Side-chain replacements in a nanobody against a virulence factor domain-containing protein

The target, from a virulence factor domain-containing protein of the bacterial candidate phyla: MATYRVISWKGIPSLVEAQDGDRTTRTPLSQRFQDLIDAAAMRQGASESQAYLDGWEAGPVSDRPGSADAVAQAVVAELEGTFEEVLRKTLPSPSPS

The starting nanobody: AVQLQASGGGFVQPGGSLRLSCAASGFDPGLRFSGWFRQAPGKEREFVSSINWRGTITNYADSVKGRFTISRDNSKNTVYLQMNSLRAEDTATYYCAKSYVVITEDLVDYWGQGTQVTVSS

Predicted structure:
């Protein structure tokens, strides 16, 4: 049994932190998620301010059967599958003017 | 394992400048954020500055904005803190840090040993 939480920037996931007993693992999502976070921060004017730091959030702690490593990998895989949805919500198609 | 070596501290007069360096041994492409914290005697460790992997996003504590500049040279696996217009209240041990996500005290994954900065009045 492991506990885990997802670390996000304004709802965009970045990292899964999992713990079983004494072990804590931190498994980042692929670079495309971090690039998306940084692009969103730049579009919102939050890239060079306390607003960037304040946008980071830890999700709720959840339980899942398995080791910390196995749980983190499973959760990362699930989140990686959401990338296109997250991208669409984060960087909507602009209308050229 | 990643190990961080901070250097460049010393004694300086108020108004003076110092440049800190943080060289990392080892490579972990997931360690995308680097930064600096400081701790004065009898005080809690506080955030100073952070920089993302690409160097396009930098952040500073209000107390150092306009005086300190963080930068990085990825070819040397090194992060720098240029400290200008130093004040007595900048006296502290400065620690470099790296993390997988953000440089906040509870999310730092690797800490370097400190380097002492002393600004004598």
């Amino acid at each position: 049994m492991a506990t885990y939480r997802v670390i996000s920037w304004k709802g965009i996931p970045s990292l899964v932190e999992a713990q079983d007993g004494d072990r804590t693992t931190r498994t980042p999502l692929s670079q495309r998620f971090q690039d998306l976070i940084d692009a969103a921060a730049m579009r919102q004017g939050a890239s060079e301010s306390q607003a960037y730091l304040d946008g980071w959030e830890a999700g709720p702690v959840s339980d899942r059967p398995g080791s910390a490593d196995a749980v983190a990998q499973a959760v990362v895989a699930e989140l990686e599958g959401t990338f296109e949805e997250v991208l669409r919500k984060t960087l909507p198609s602009p209308s050229p003017s | 394992a990643v190990q961080l070596q901070a250097s460049g501290g010393g004694f300086v007069q108020p108004g003076g400048s110092l440049r800190l360096s943080c060289a990392a041994s080892g490579f972990d492409p997931g360690l995308r954020f680097s930064g600096w914290f400081r701790q004065a005697p009898g005080k809690e460790r506080e955030f100073v500055s952070s920089i993302n992997w690409r160097g396009t996003i930098t952040n500073y504590a209000d107390s150092v904005k306009g005086r300190f500049t963080i930068s990085r040279d990825n070819s040397k696996n090194t992060v720098y803190l240029q400290m200008n217009s130093l004040r007595a209240e900048d006296t502290a041990t400065y620690y470099c840090a790296k993390s997988y996500v953000v440089i906040t005290e509870d999310l730092v994954d690797y800490w370097g040993q400190g380097t002492q900065v002393t600004v004598s009045s």

The target site spans helices, strands and loops. Its I7, L15, Y52, L53 and W56 offer hydrophobic surface, while its R26, Q31, Q34, D35 and D38 offer charges and hydrogen-bonding groups. Residues belong to the binder unless marked as the target's, and numbering runs sequentially along each chain, not by an antibody scheme. All structures and changes in binding described here are computed, not measured.

1. Introducing F33T+I57G is predicted to impair binding severely. In the starting design, F33 in CDR1 rests against target Q34, Y52 and W56, and I57 in CDR2 against target D38, M42, S47 and Y52. The variant cannot be placed reliably on the target. Shrinking both side chains plausibly removes too much packing, though their shares cannot be separated, and the starting design stays.

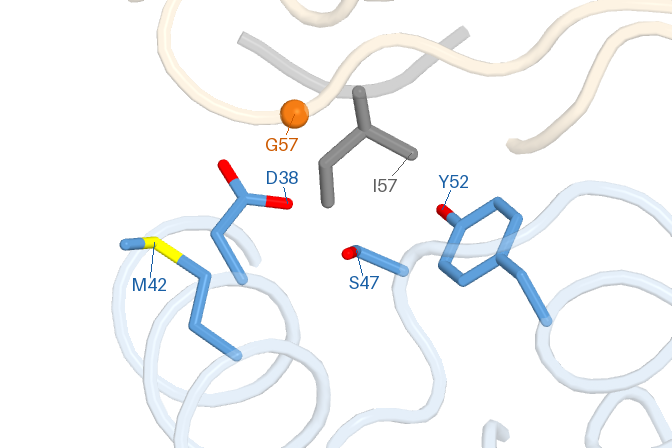
I57G is shown near target D38, M42, S47 and Y52, with the old side chain gray, the new residue orange and the target's residues blue. Only one of the repeated predictions is pictured each time, with dashes for its possible hydrogen bonds; only those that persist from model to model count as bonds in the text.

2. R32L probably costs affinity, as modelled. R32 in CDR1 hydrogen-bonds to target Q31 and the backbone of target L29, and lies along target Q31 and Q34. A leucine side chain cannot donate these bonds, which may be why no dependable binding arrangement emerges. Arginine stays.

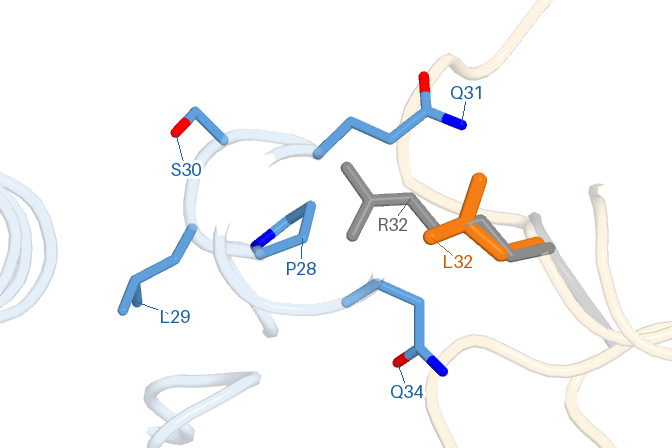
R32L is shown beside target L29, Q31 and Q34.

3. Under R32K+R54P, the interface is expected to become much weaker. Lysine keeps the charge at 32 but lacks arginine's broad array of hydrogen-bond donors. In CDR2, proline cannot replace the salt bridge from R54 to target D35, and it constrains the backbone. Either could explain why the variant's placement is uncertain, and neither is kept.

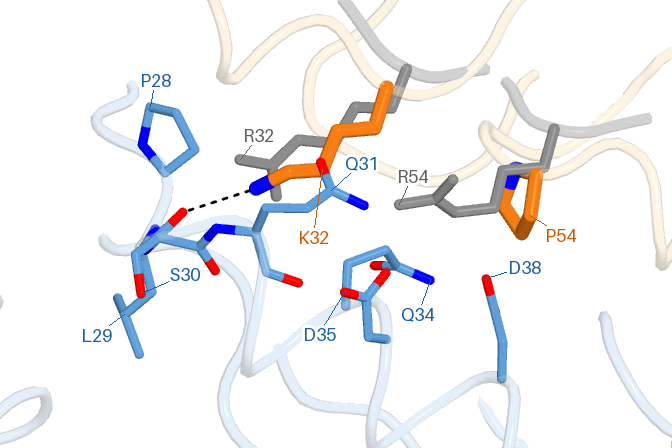
R32K+R54P is shown with target L29, Q31, Q34 and D35.

4. Following V102G, predicted binding is enhanced. V102 in CDR3 leans on target W56, whereas glycine only grazes it, so added contact is not the explanation. Glycine may instead let the loop settle into a more comfortable shape. This variant becomes the best design so far.

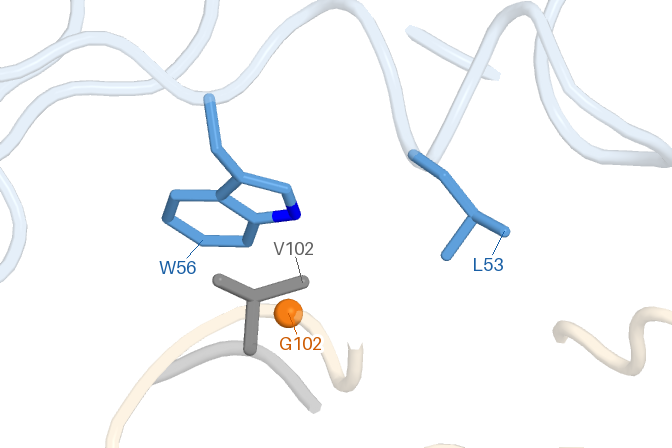
V102G is shown next to target L53 and W56.

5. With T104I+L107F, the modelled complex shows improved binding. In CDR3, isoleucine keeps threonine's contact with target L53 and adds target W56, while phenylalanine keeps leucine's contact with target W56 and adds target I7. D109 loses its packing against target R26 but retains their salt bridge. Fuller coverage of the hydrophobic patch is the likely benefit. Neither replacement can be credited alone, and both are carried forward with G102.

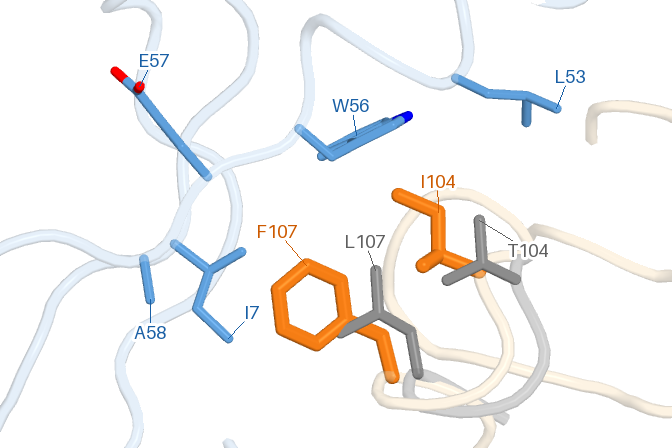
T104I+L107F is shown against target I7, L53 and W56.

6. When introduced into this binder, R54N+V101L is predicted to impair binding greatly. Neutral asparagine cannot form R54's salt bridge with target D35, and leucine may fit poorly where V101 in CDR3 nestles among target I7, L15 and W56. Without a trustworthy model of the complex, both explanations remain tentative. The pair is dropped.

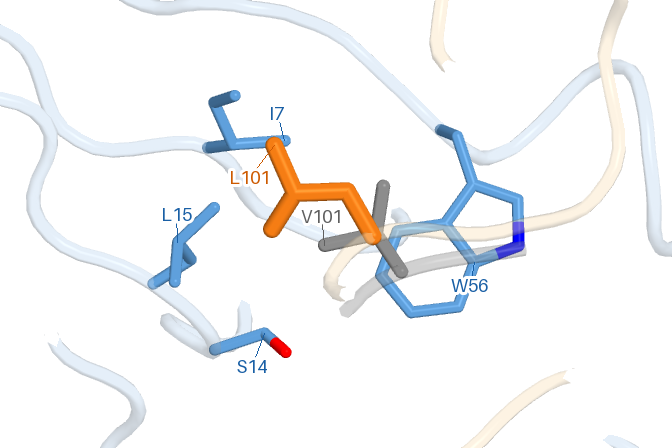
V101L, laid onto the earlier design's pose, is shown with target I7, L15 and W56.

7. The prediction for G102P+F107Y is a probable large loss in affinity. Proline reaches target Y52, L53 and W56, where glycine makes hardly any contact, and tyrosine trades F107's packing against target I7 and W56 for a hydrogen bond to target R5. Framework residue F47 also loses target L53, and I104 loses target W56. A stiffer loop, a more polar ring or both may disturb the hydrophobic fit, so G102 and F107 stay.

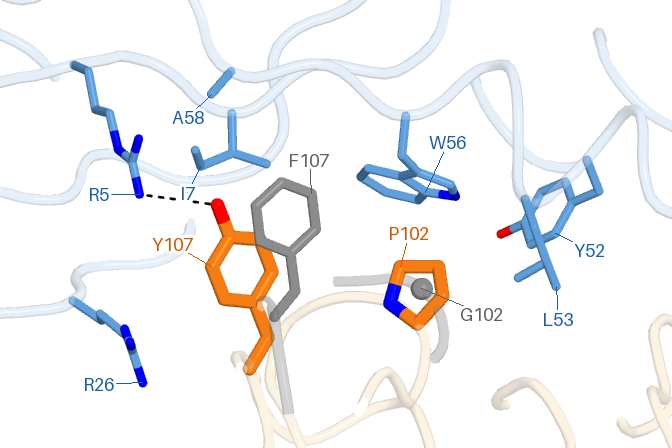
G102P+F107Y is shown among target R5, I7, Y52, L53 and W56.

8. Under R32I+G102H, the computed interface becomes far weaker. Isoleucine cannot make R32's hydrogen bonds to target L29 and Q31, and histidine puts a ring where glycine skims target W56. No reliable structure results, so either or both may be responsible. Neither is carried forward.

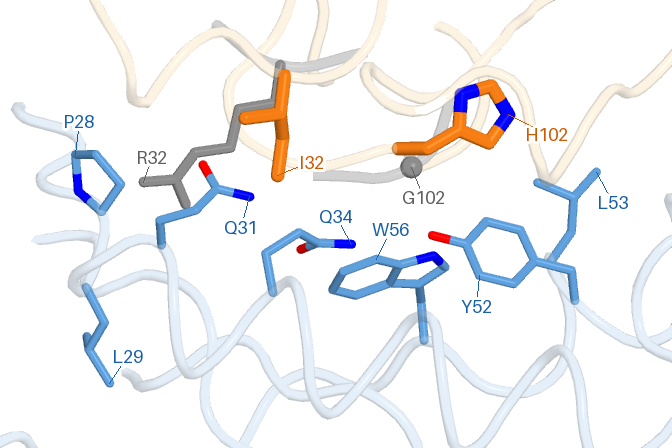
R32I+G102H is shown with target L29, Q31, Q34 and W56.

9. Following R54G+I104T, predicted binding is reduced. Position 54 gives up its salt bridge with target D35 and has no consistent partner, while the return to threonine at 104 keeps target L53 but loses target W56. Both losses could contribute. The best design so far retains R54 and I104.

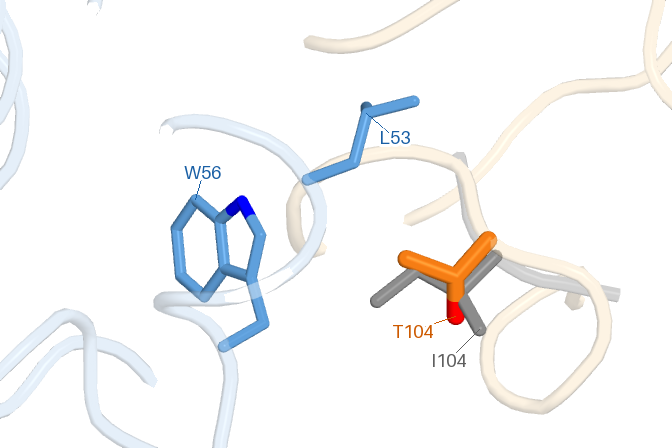
I104T is shown beside target L53 and W56.

10. With N59Y, the modelled complex shows sharply impaired binding. In the best design so far, N59 in CDR2 touches target S49 and Y52. Tyrosine keeps both and adds target S47 and E48, but I57 loses contact with target Y52. The larger ring may gain its contacts at the expense of its neighbour's fit, and it is not kept.

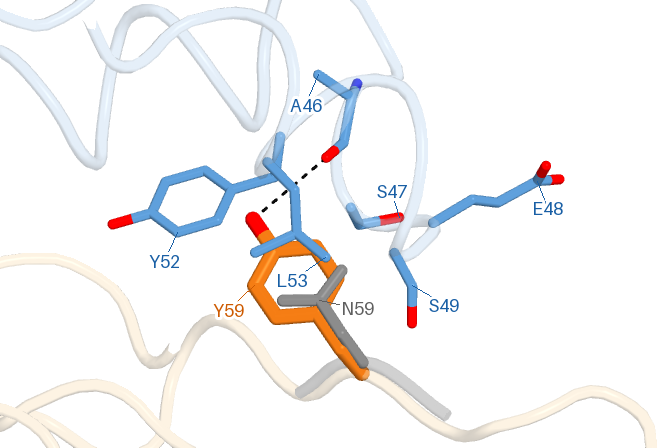
N59Y is shown near target S47, E48, S49 and Y52.

11. Introducing V101T is expected to impair binding. Threonine meets the same target residues as valine, I7, L15 and W56, and D109 regains its packing against target R26. The two side chains are nearly alike in shape, so the likely cost is placing a hydroxyl in hydrophobic surroundings. Valine stays.

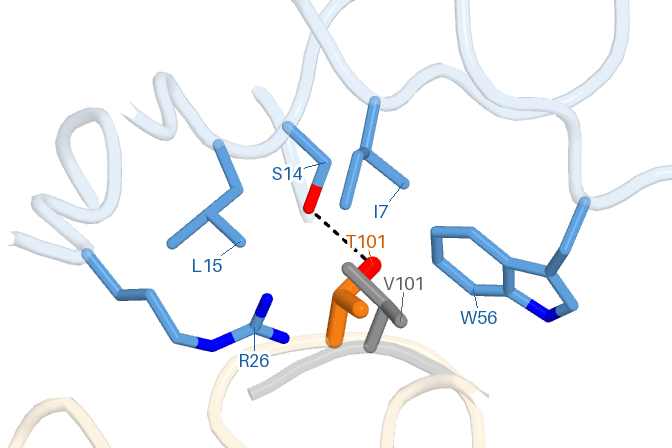
V101T is shown among target I7, L15, R26 and W56.

12. N59R+D109E probably brings a large loss in affinity, according to the prediction. Arginine keeps N59's contact with target Y52 but loses target S49. In CDR3, glutamate preserves D109's salt bridge with target R26 and adds packing there. Meanwhile R32 loses target Q34, and F33 loses target Y52 and W56, suggesting that the pair shifts how CDR1 sits. Both replacements are discarded.

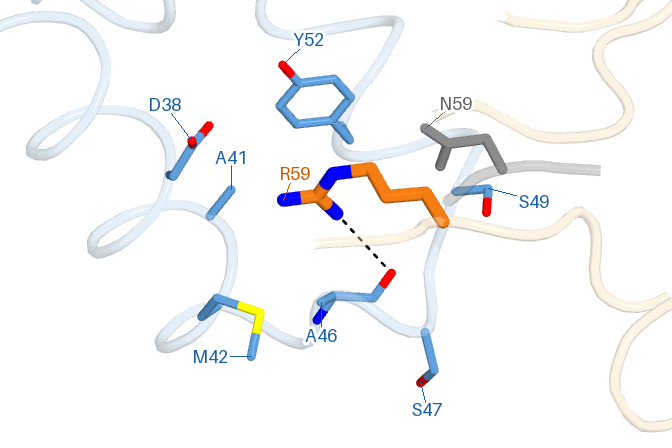
N59R is shown with target S47, S49 and Y52.

13. Under T58H, the interface is predicted to weaken. T58 in CDR2 only brushes target S47, whereas H58 forms a backbone-to-backbone hydrogen bond with it and both touches and hydrogen-bonds to target E48. W53 gains contact with target Q31, but I57 loses target M42. Exposed hydrogen bonds compete with water and may not repay that lost packing. Threonine stays.

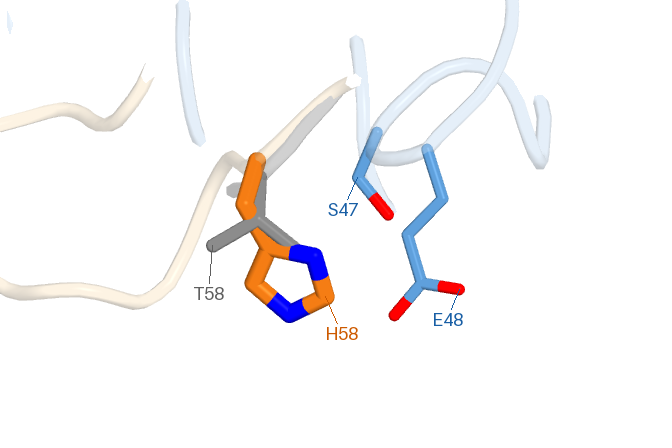
T58H is shown next to target S47 and E48.

14. Following F33V, computed binding is greatly reduced. The variant has no well-defined position on the target. Short, branched valine probably cannot span target Q34, Y52 and W56 as the flat phenyl ring does, a reading that also fits the earlier pair containing F33T. Valine is not kept.

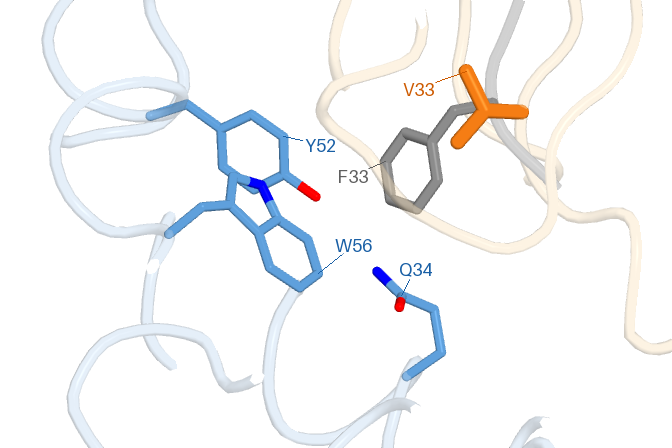
F33V is shown facing target Q34, Y52 and W56.

15. With G102Y, the modelled complex shows heavily impaired binding. Tyrosine lies against target W56, which glycine scarcely reaches, but F47 loses target L53, I104 loses target W56 and F107 loses target I7. Bulk here appears to displace the surrounding hydrophobic contacts. Glycine stays.

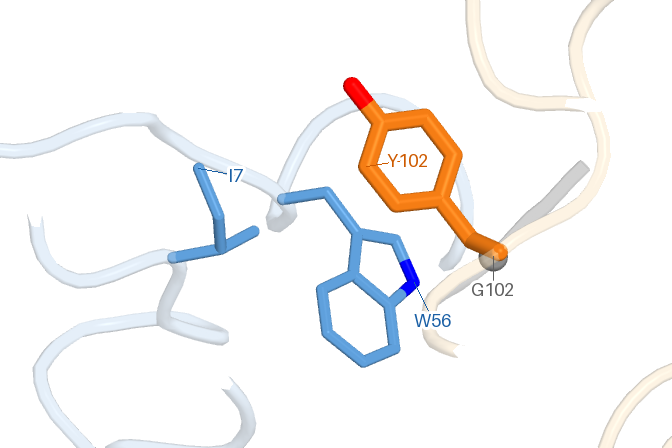
G102Y is shown with target I7 and W56.

16. When introduced into this binder, F33H is predicted to improve binding. Histidine retains phenylalanine's contact with target W56, gives up target Y52 and exchanges packing against target Q34 for a hydrogen bond. A flat ring with a polar edge seems to suit this border between aromatic and polar surface. This variant becomes the best design so far.

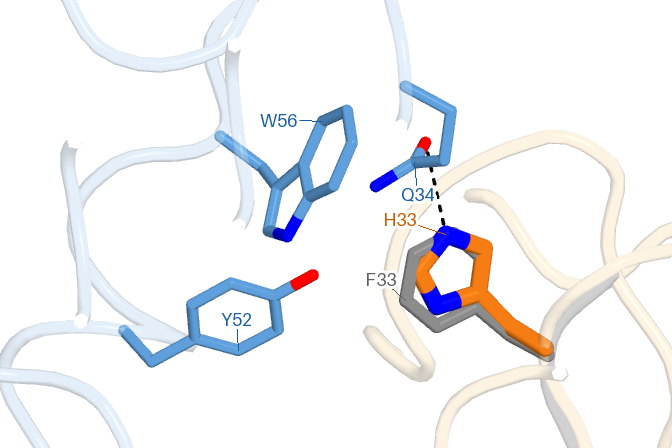
F33H is shown facing target Q34, Y52 and W56.

17. For W53R+G102A, the prediction is a probable loss in affinity. W53 in CDR2 has no consistent target contact, and arginine only skims target Q31. Alanine makes fuller contact with target W56 than glycine does. The contacts do not explain the loss. It fits the other results at 102, but W53R may contribute, and neither replacement is kept.

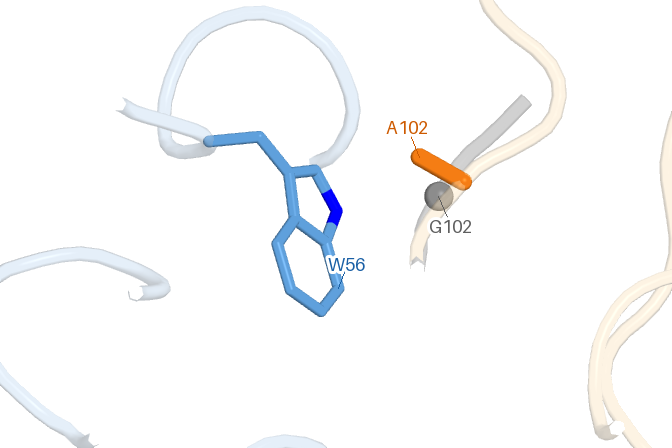
G102A is shown beside target W56.

The best design overall is variant 16, which carries F33H+V102G+T104I+L107F. Its interface is modelled with confidence, and it is predicted to bind far better than the starting nanobody.

Its sequence: AVQLQASGGGFVQPGGSLRLSCAASGFDPGLRHSGWFRQAPGKEREFVSSINWRGTITNYADSVKGRFTISRDNSKNTVYLQMNSLRAEDTATYYCAKSYVGIIEDFVDYWGQGTQVTVSS

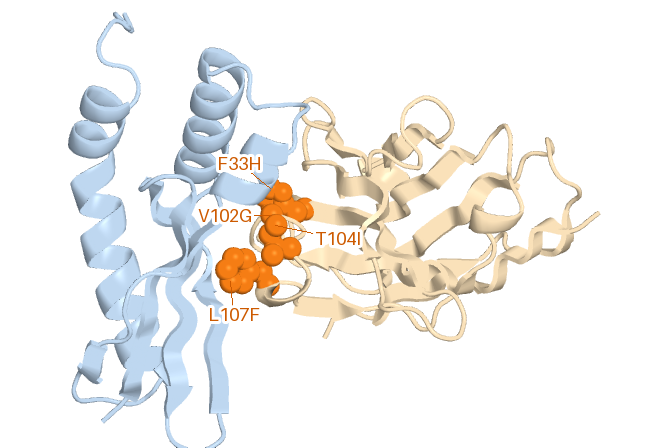
The whole final complex is shown with the target pale blue, the binder pale orange and the side chains changed by F33H+V102G+T104I+L107F as orange spheres.

For this target, the predictions favor hydrophobic CDR3 side chains over the patch formed by target I7, L15, L53 and W56: valine at 101, with isoleucine at 104 and phenylalanine at 107 supported as a pair. They favor glycine at 102, apparently to give that loop room or flexibility. At 33 they favor a flat ring against target W56, preferably histidine, which also hydrogen-bonds to target Q34.

Around this core, the favored design keeps R32 for hydrogen bonds to target L29 and Q31, and compact polar residues at 58 and 59. It also retains salt bridges from R54 to target D35 and from D109 to target R26, and I57 against target M42 and Y52, although no variant changes these alone. F47, N52 and Y100 contact the target but are untested. The predictions disfavor a hydroxyl at 101, short branched side chains at 33, aliphatic ones at 32 and added bulk at 58, 59 or 102, where new contacts can come at the expense of neighbouring packing.